# Nanobody substitutions against ribosome-associated factor Y

The target is ribosome-associated factor Y from Phyllobacteriaceae.

Target sequence: MSKLTIAYRNLDSSPAIEEQVAERFADLEKLGAHIESCDAVIEASDRRQVSGREFTVRLKIGVPGPDIEVERRIGRSEPAPDVNQAIREAFDVARRAILERKPR

Starting nanobody, numbered sequentially: QVQLQESGGGLVQAGGSLRLSCAASGSISNFLLVTWYRQAPGKQREWVATMTRSGKIDYASSVEGRFTLSRDNAKNTVYLQMNSLKPEDTAVYYCNLYMRGQSYWGQGTQVTVSS

Backbone model:
Amino acid sequence: MSKLTIAYRNLDSSPAIEEQVAERFADLEKLGAHIESCDAVIEASDRRQVSGREFTVRLKIGVPGPDIEVERRIGRSEPAPDVNQAIREAFDVARRAILERKPR
Amino acid sequence: QVQLQESGGGLVQAGGSLRLSCAASGSISNFLLVTWYRQAPGKQREWVATMTRSGKIDYASSVEGRFTLSRDNAKNTVYLQMNSLKPEDTAVYYCNLYMRGQSYWGQGTQVTVSS
């Protein structure tokens, strides 16, 4: 059975963040990879920097075979980093990883 | 806690229709994802269709054009209308509702499509 979990580190849970993660997870299911689980960890840095906070999104996706593990960090090199960008990019990497496992 | 009960499964001839229902014991207006899965004997569970809170609906390519996912918040019920059924649609169908880190599952309803 498919299971989505979301953990937050150094930031408060948010309905908007949960909704975006849930929608991105639903897009992955469309790929037909028999996803068993998705564990998402969303972390914000506590450091105060000129360019704003860093955000890290880690995904562990249970599929047949080895888990797919993704980490995406968005931070100081971005003009206005936000957690939504980190979520989007992490799920984009996960999508590509899932597609690479499918037979040609 | 929300409890789910699927119904509407049964035996139907190929080309026929069934409507599956997933009745919730509480309000479903706040769920973020409404999803149907199916599992045939000896096969892995397969994603069938999802509706997001924003109203976006996606279907597996194997069912697109034949199945319609909907919900009725006043009745706390989710529906899967299945038309033009094929023997390949034979499976136990499960509904799943997701909200705030919690998934709620029904026990499943059997759909059998004879040729």

All structures and binding outcomes here are computed, not measured.

## Step 1: K56F

Binder K56, in CDR2, forms a salt bridge with target D27. The K56F variant is predicted to be far less able to bind than the starting design, which remains the incumbent, the best design so far. No reliable binding pose emerges, plausibly because phenylalanine cannot pair with the acidic side chain.

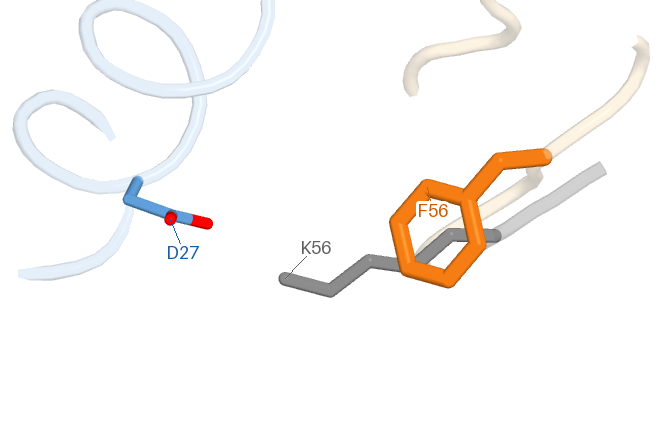
K56F beside target D27, with the old side chain gray, the new one orange and the target blue. Throughout, dashed lines are the polar contacts of just the one model drawn; the text counts only contacts that most of the models share.

## Step 2: L33Q

Binder L33, in CDR1, rests against A22 on a target helix. With L33Q, predicted affinity is far lower than the incumbent's, and the substitution is dropped. The variant cannot be placed with confidence. A polar amide probably suits this small hydrophobic contact poorly.

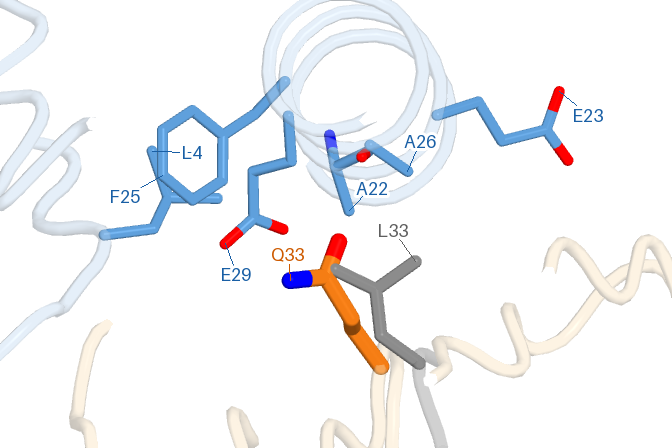
L33Q with target A22, F25, A26 and nearby residues.

## Step 3: L33Y, S54G, Y98K and R100Y

Binder L33 touches target A22, and CDR2 residue S54 hydrogen-bonds to target E23. In CDR3, Y98 contacts target L4, E18 and A22, and both Y98 and R100 hydrogen-bond to E18. Together, the four substitutions are predicted to hurt binding severely, so the incumbent stays. No dependable pose is found, and the loss cannot be assigned to any one change.

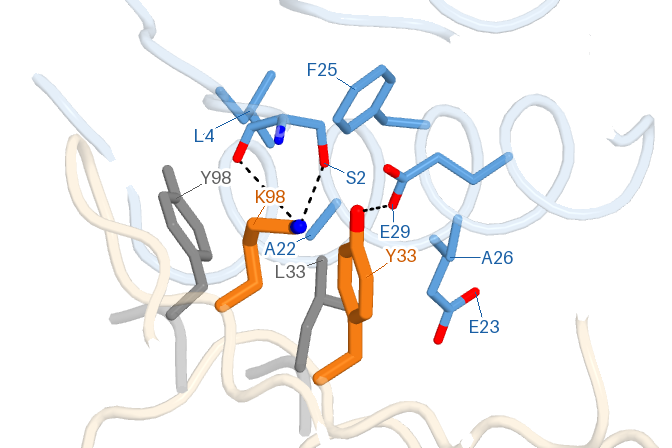
Y98K and L33Y amid target residues including L4, A22 and F25.

## Step 4: S103N

Binder S103, in CDR3, has no consistent target contact. If S103N were made, binding would be expected to improve, and this variant becomes the incumbent. N103 lies against target S2 and K3 and hydrogen-bonds to the backbone of L4, in a target strand. The longer side chain apparently reaches backbone that serine cannot, outweighing a lost hydrogen bond between binder R100 and target E18.

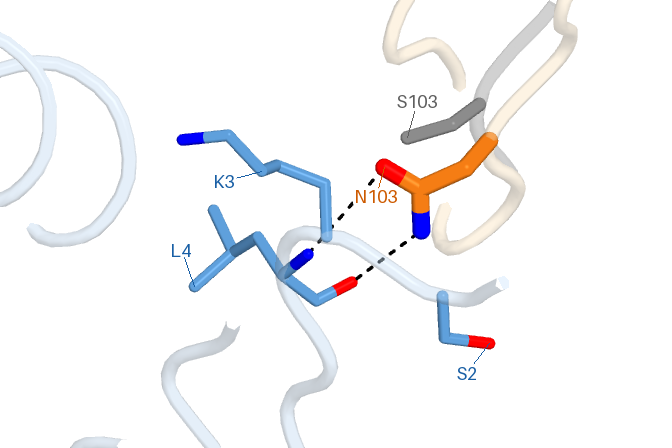
S103N beside target S2, K3 and L4.

## Step 5: L33I

In the incumbent, binder L33 contacts target A22 and F25. The predicted consequence of L33I is that binding worsens, so leucine stays. I33 keeps A22 but misses F25, and binder L32 loses its own contact with A22. Both side chains are hydrophobic, which suggests that shape matters too: isoleucine branches closer to the backbone.

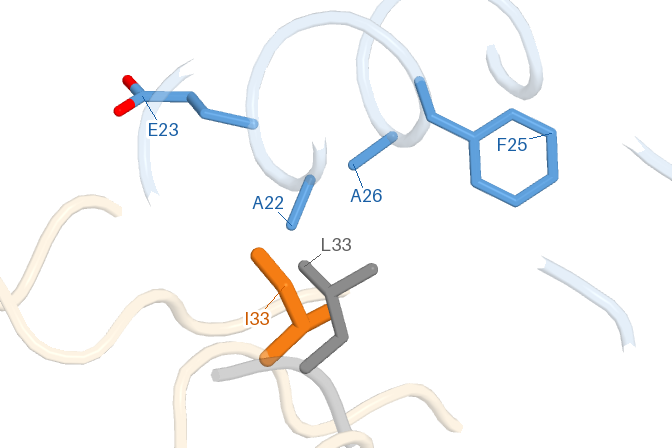
L33I beside target A22, E23, F25 and A26.

## Step 6: K56R

Binder K56 pairs with target D27 but lies near the like charge of target K30. When K56R is modeled, the complex is stabilized, and the substitution is carried forward. R56 forms salt bridges with both target E23 and D27. Its broad guanidinium group spans the two acids, probably offsetting its proximity to target R24.

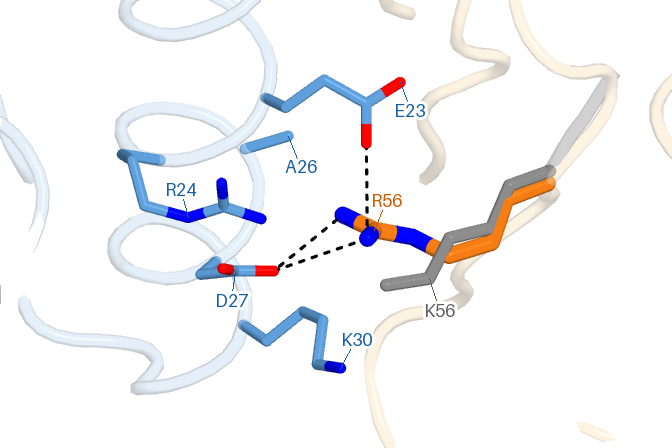
K56R with target E23, R24, A26, D27 and K30.

## Step 7: T52K

Binder T52, in CDR2, touches and hydrogen-bonds to target E23. The T52K variant is predicted to be about as able to bind as the incumbent and is not adopted. K52 gains a salt bridge with target D27, but binder positions 52 and 54 lose their hydrogen bonds to E23. The gains and losses may cancel.

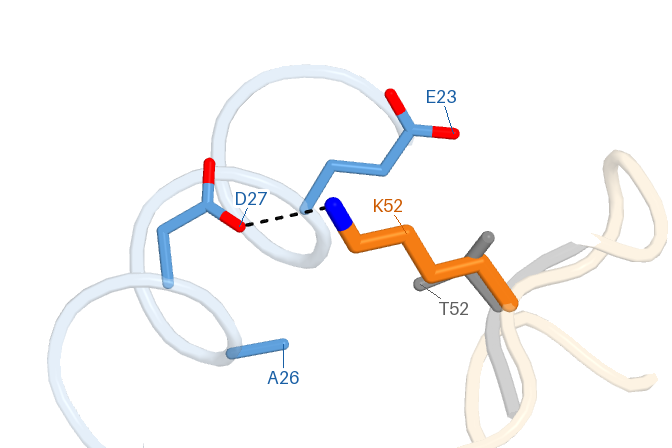
T52K beside target E23, A26 and D27.

## Step 8: S54N, R56F, G101D and N103Y

In CDR2, S54 hydrogen-bonds to target E23, and R56 pairs with target E23 and D27. In CDR3, G101 makes a backbone hydrogen bond to target E18, and N103 bonds to the target backbone at K3 and L4. Predicted affinity with all four substitutions is far lower, and none is kept. No reliable pose results. Removing a positive charge and adding a negative one probably suits this acidic surface poorly.

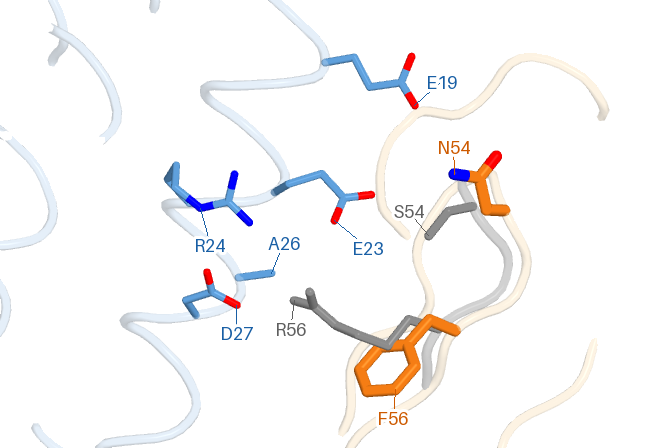
R56F and S54N laid onto the earlier design's pose, near target E19, E23 and D27.

## Step 9: R53Q

Binder R53, in CDR2, leans against target E19. As for R53Q, it makes little difference to predicted binding, and arginine stays. Q53 only grazes target E19 and E23, suggesting that the original contact contributes little in this design.

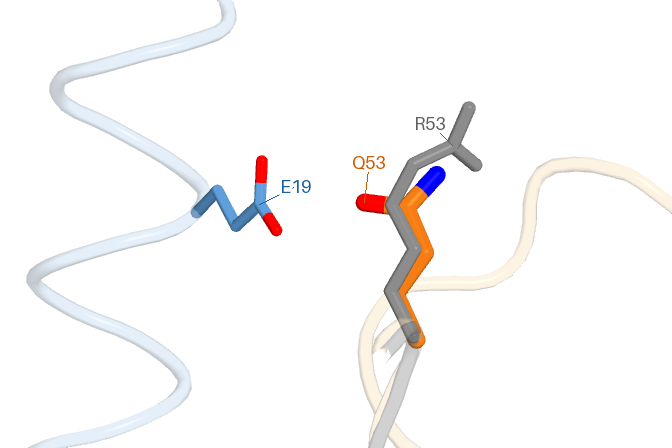
R53Q beside target E19.

## Step 10: Y98W

Binder Y98 contacts target L4 and E18, with a hydrogen bond to the latter. If Y98W were made, binding would be expected to stay much the same, so the incumbent stands. W98 adds contacts with target I6 and A22 and hydrogen-bonds to the L4 backbone instead of E18. Binder L32 and R53 lose contacts with the target helix, which may offset the gain.

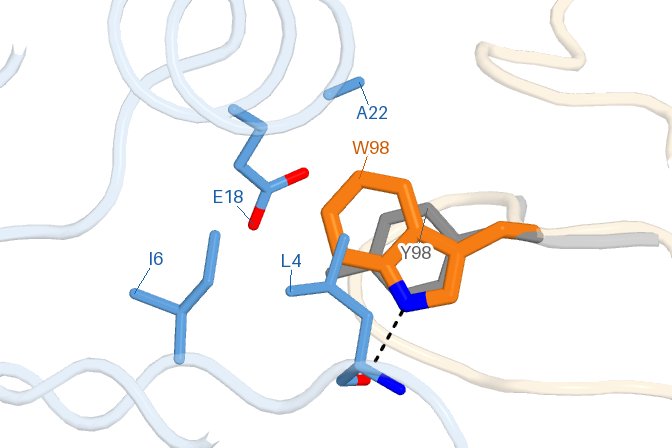
Y98W among target L4, I6, E18 and A22.

## Step 11: L33I, R53K, R56F and N103D

Binder L33 and R53 touch target A22 and E19, respectively. Binder R56 pairs with target E23 and D27, and binder N103 engages target S2 to L4. With these substitutions, predicted binding worsens, and the set is discarded. The nanobody adopts a different pose, with F56 against target P15, A16 and E19, and D103 paired with target R24 but near acidic target D92. The rearrangement obscures individual effects.

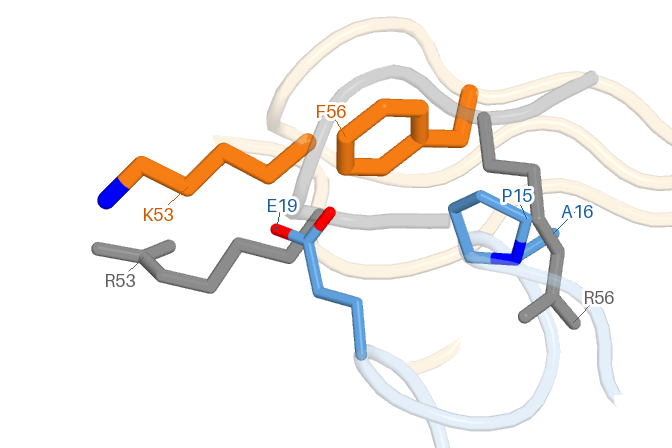
R56F and R53K near target P15, A16 and E19, with the old binder laid onto the new pose.

## Step 12: R56K, D58N, Y98F and N103Q

In CDR2, R56 pairs with target E23 and D27, and D58 with target K30. In CDR3, Y98 contacts target L4 and E18, and N103 bonds to the target backbone. When the four substitutions are modeled, the complex is strongly destabilized, and the incumbent stays.

K56 keeps both salt bridges, but N58 loses the charge pairing with K30, Q103 loses the backbone bonds, and F98 trades E18 for target I6 and A22. Although each change is conservative, the polar losses probably add up.

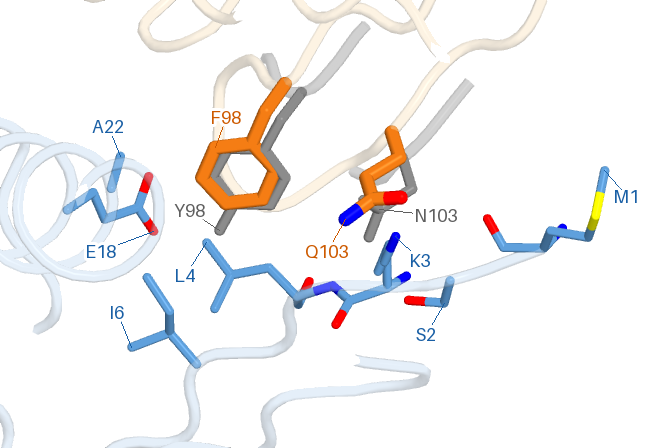
Y98F and N103Q with target residues including K3, L4, I6 and E18.

## Step 13: N96R, Y98S, R100K and G101R

Within CDR3, N96 has no persistent contact, Y98 touches target L4 and E18, R100 grazes E18, and G101 hydrogen-bonds to it. The combined variant is predicted to be far less able to bind and is dropped.

R96 bonds to target S2 and K100 pairs with target E18, but S98 loses steady contact and R101 only brushes target T5 and I6. Losing the aromatic ring and some framework contacts may outweigh the new bonds, though no cause is isolated.

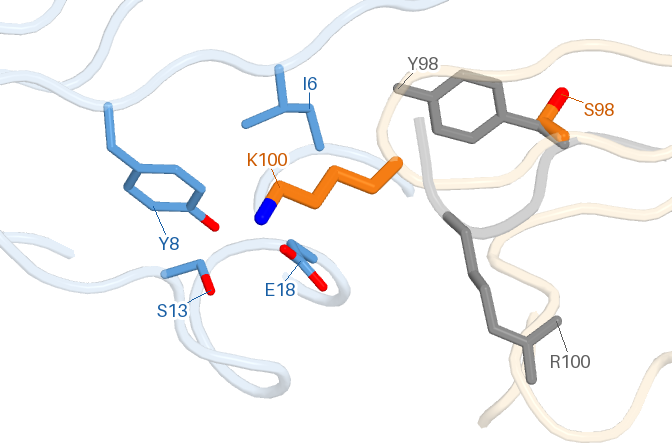
R100K and Y98S near target I6, Y8, S13 and E18, with the old binder laid onto the new pose.

## Step 14: D58F

Binder D58 lies against target K30 and forms a salt bridge with it. For D58F, predicted affinity is far lower, so aspartate stays. F58 contacts target E23 and A26 instead, while binder L32, Y37 and R53 lose packing contacts. The charge pair probably helps hold the nanobody in register along the helix.

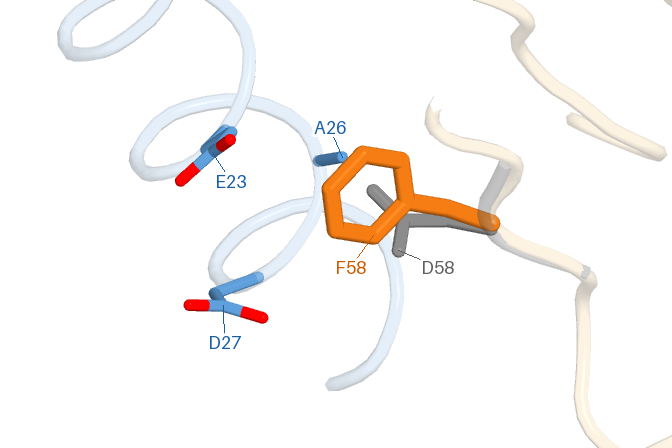
D58F near target E23, A26 and D27, with the old binder laid onto the new pose.

## Step 15: N30G, V34L, Y98F and G101R

Binder N30 and V34, in CDR1, make no lasting target contact. Binder Y98 touches target L4 and, like binder G101, hydrogen-bonds to target E18. Taken together, the substitutions are predicted to help binding, and all four enter the incumbent.

G30 and L34 still lack steady contacts. F98 sits against target L4 and I6, while R101 lies along target I6 and Y8 and forms a salt bridge with E18. Hydrophobic contact with the strand plus a new charge pair could explain the gain, but no substitution can be credited alone. Y98F and G101R also occur in the much poorer variants of steps 12 and 13, so the accompanying changes matter.

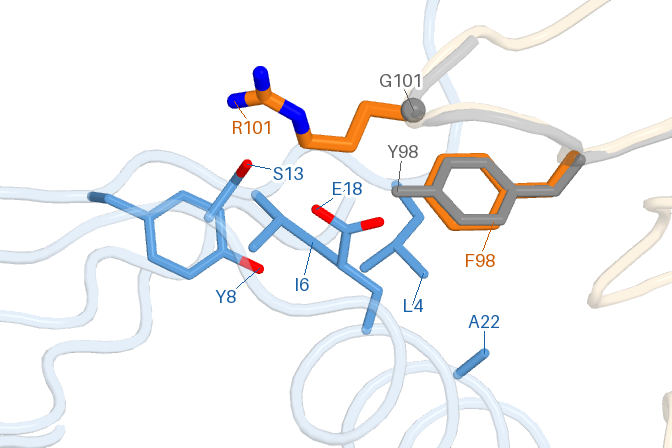
Y98F and G101R with target residues including L4, I6, Y8 and E18.

## Step 16: F98Y

Binder F98 contacts target L4 and I6. If the reversion F98Y were made, binding would be expected to remain similar, and phenylalanine is retained. Y98 keeps only the L4 contact. The hydroxyl seems to matter little, pointing to the other three substitutions as the likely source of the gain in step 15.

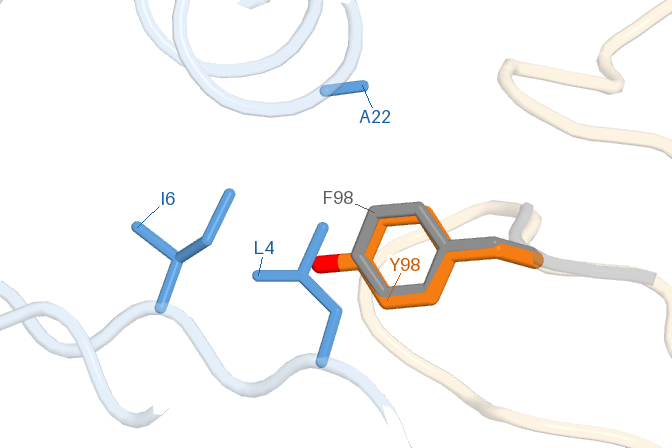
F98Y beside target L4, I6 and A22.

## Step 17: F98P

F98P replaces the same binder ring, which rests on target L4 and I6. The predicted consequence is that binding worsens sharply, and the incumbent stands. P98 makes no stable contact, and binder R101 loses target Y8 and E18. Proline removes the aromatic surface and may also distort CDR3 by constraining its backbone.

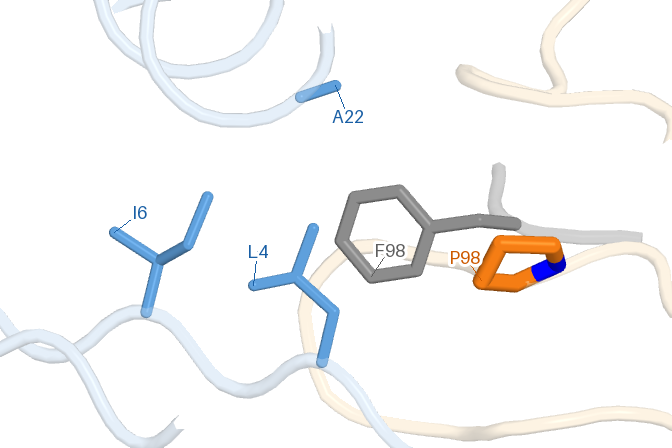
F98P beside target L4, I6 and A22.

## Step 18: L33S, T52D, R53S and D58S

Binder L33 touches target A22, and binder T52 bonds to target E23. Binder R53 and D58 form salt bridges with target E19 and K30, respectively. When this set is modeled, the complex is destabilized, and nothing is carried forward. The pose changes, placing S33 by target K30 and L31, and D52 and S58 against target R95. Losing both charge pairs and the leucine plausibly undermines the original arrangement.

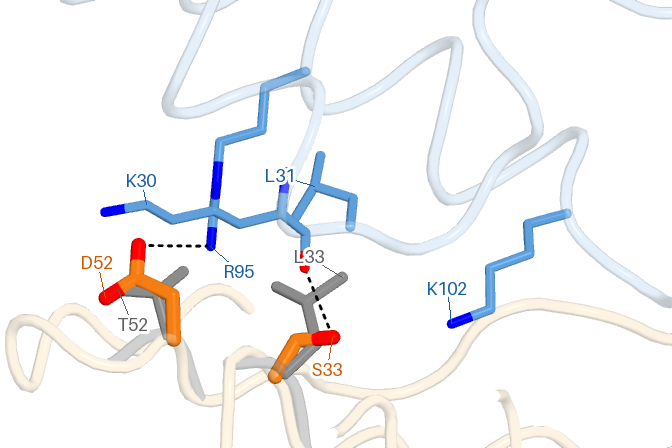
L33S and T52D near target K30, L31, R95 and K102, with the old binder laid onto the new pose.

## Step 19: I57T

Binder I57, in CDR2, has no regular target contact. The I57T variant is predicted to be about as able to bind and is not adopted. T57 likewise stays off the target, which probably explains the tolerance, although binder N103 loses its hydrogen bond to the backbone of target K3.

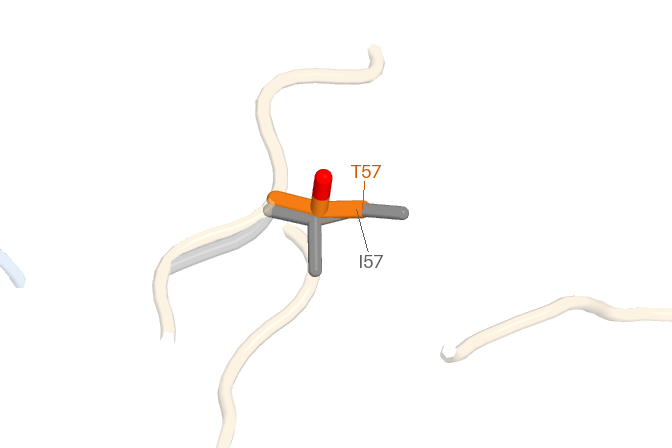
I57T, with no target residue close enough to be drawn.

## Final design: N30G, V34L, K56R, Y98F, G101R and S103N

The best design overall is the incumbent from step 15, which is predicted to bind far better than the starting nanobody and has a confidently modeled interface.

Final sequence: QVQLQESGGGLVQAGGSLRLSCAASGSISGFLLLTWYRQAPGKQREWVATMTRSGRIDYASSVEGRFTLSRDNAKNTVYLQMNSLKPEDTAVYYCNLFMRRQNYWGQGTQVTVSS

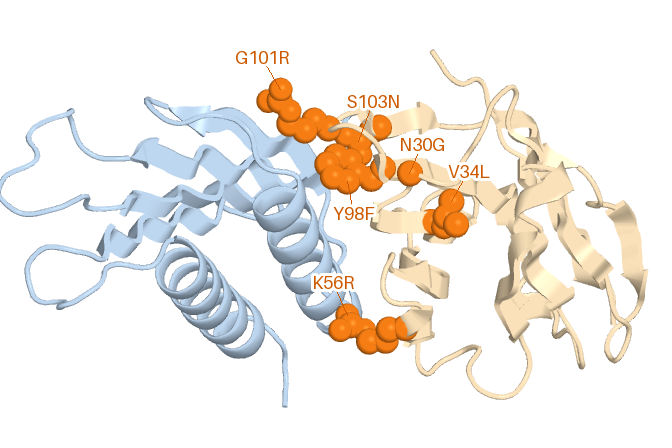
The final complex, with the target pale blue, the binder pale orange and side chains that differ from the start as orange spheres.

## What the predictions favor

Along the target helix, the predictions favor complementary charges in CDR2: arginine at binder position 56 for target E23 and D27, and aspartate at binder position 58 for target K30. Binder T52 and S54 add hydrogen bonds to E23, and leucine is the preferred residue tested at binder position 33, against target A22.

Along the target strand, they favor an aromatic residue at binder position 98 against target L4, with phenylalanine, tyrosine and tryptophan all serving, and asparagine at binder position 103 to bond to the target backbone. Binder R101, paired with target E18, is supported only as part of a combination. The binder tolerates T52K, R53Q and I57T without gain.

The predictions disfavor phenylalanine in place of the binder's charges at 56 or 58, glutamine or isoleucine at 33, and proline at 98. They also disfavor replacing several of these anchors at once, even with chemically similar residues.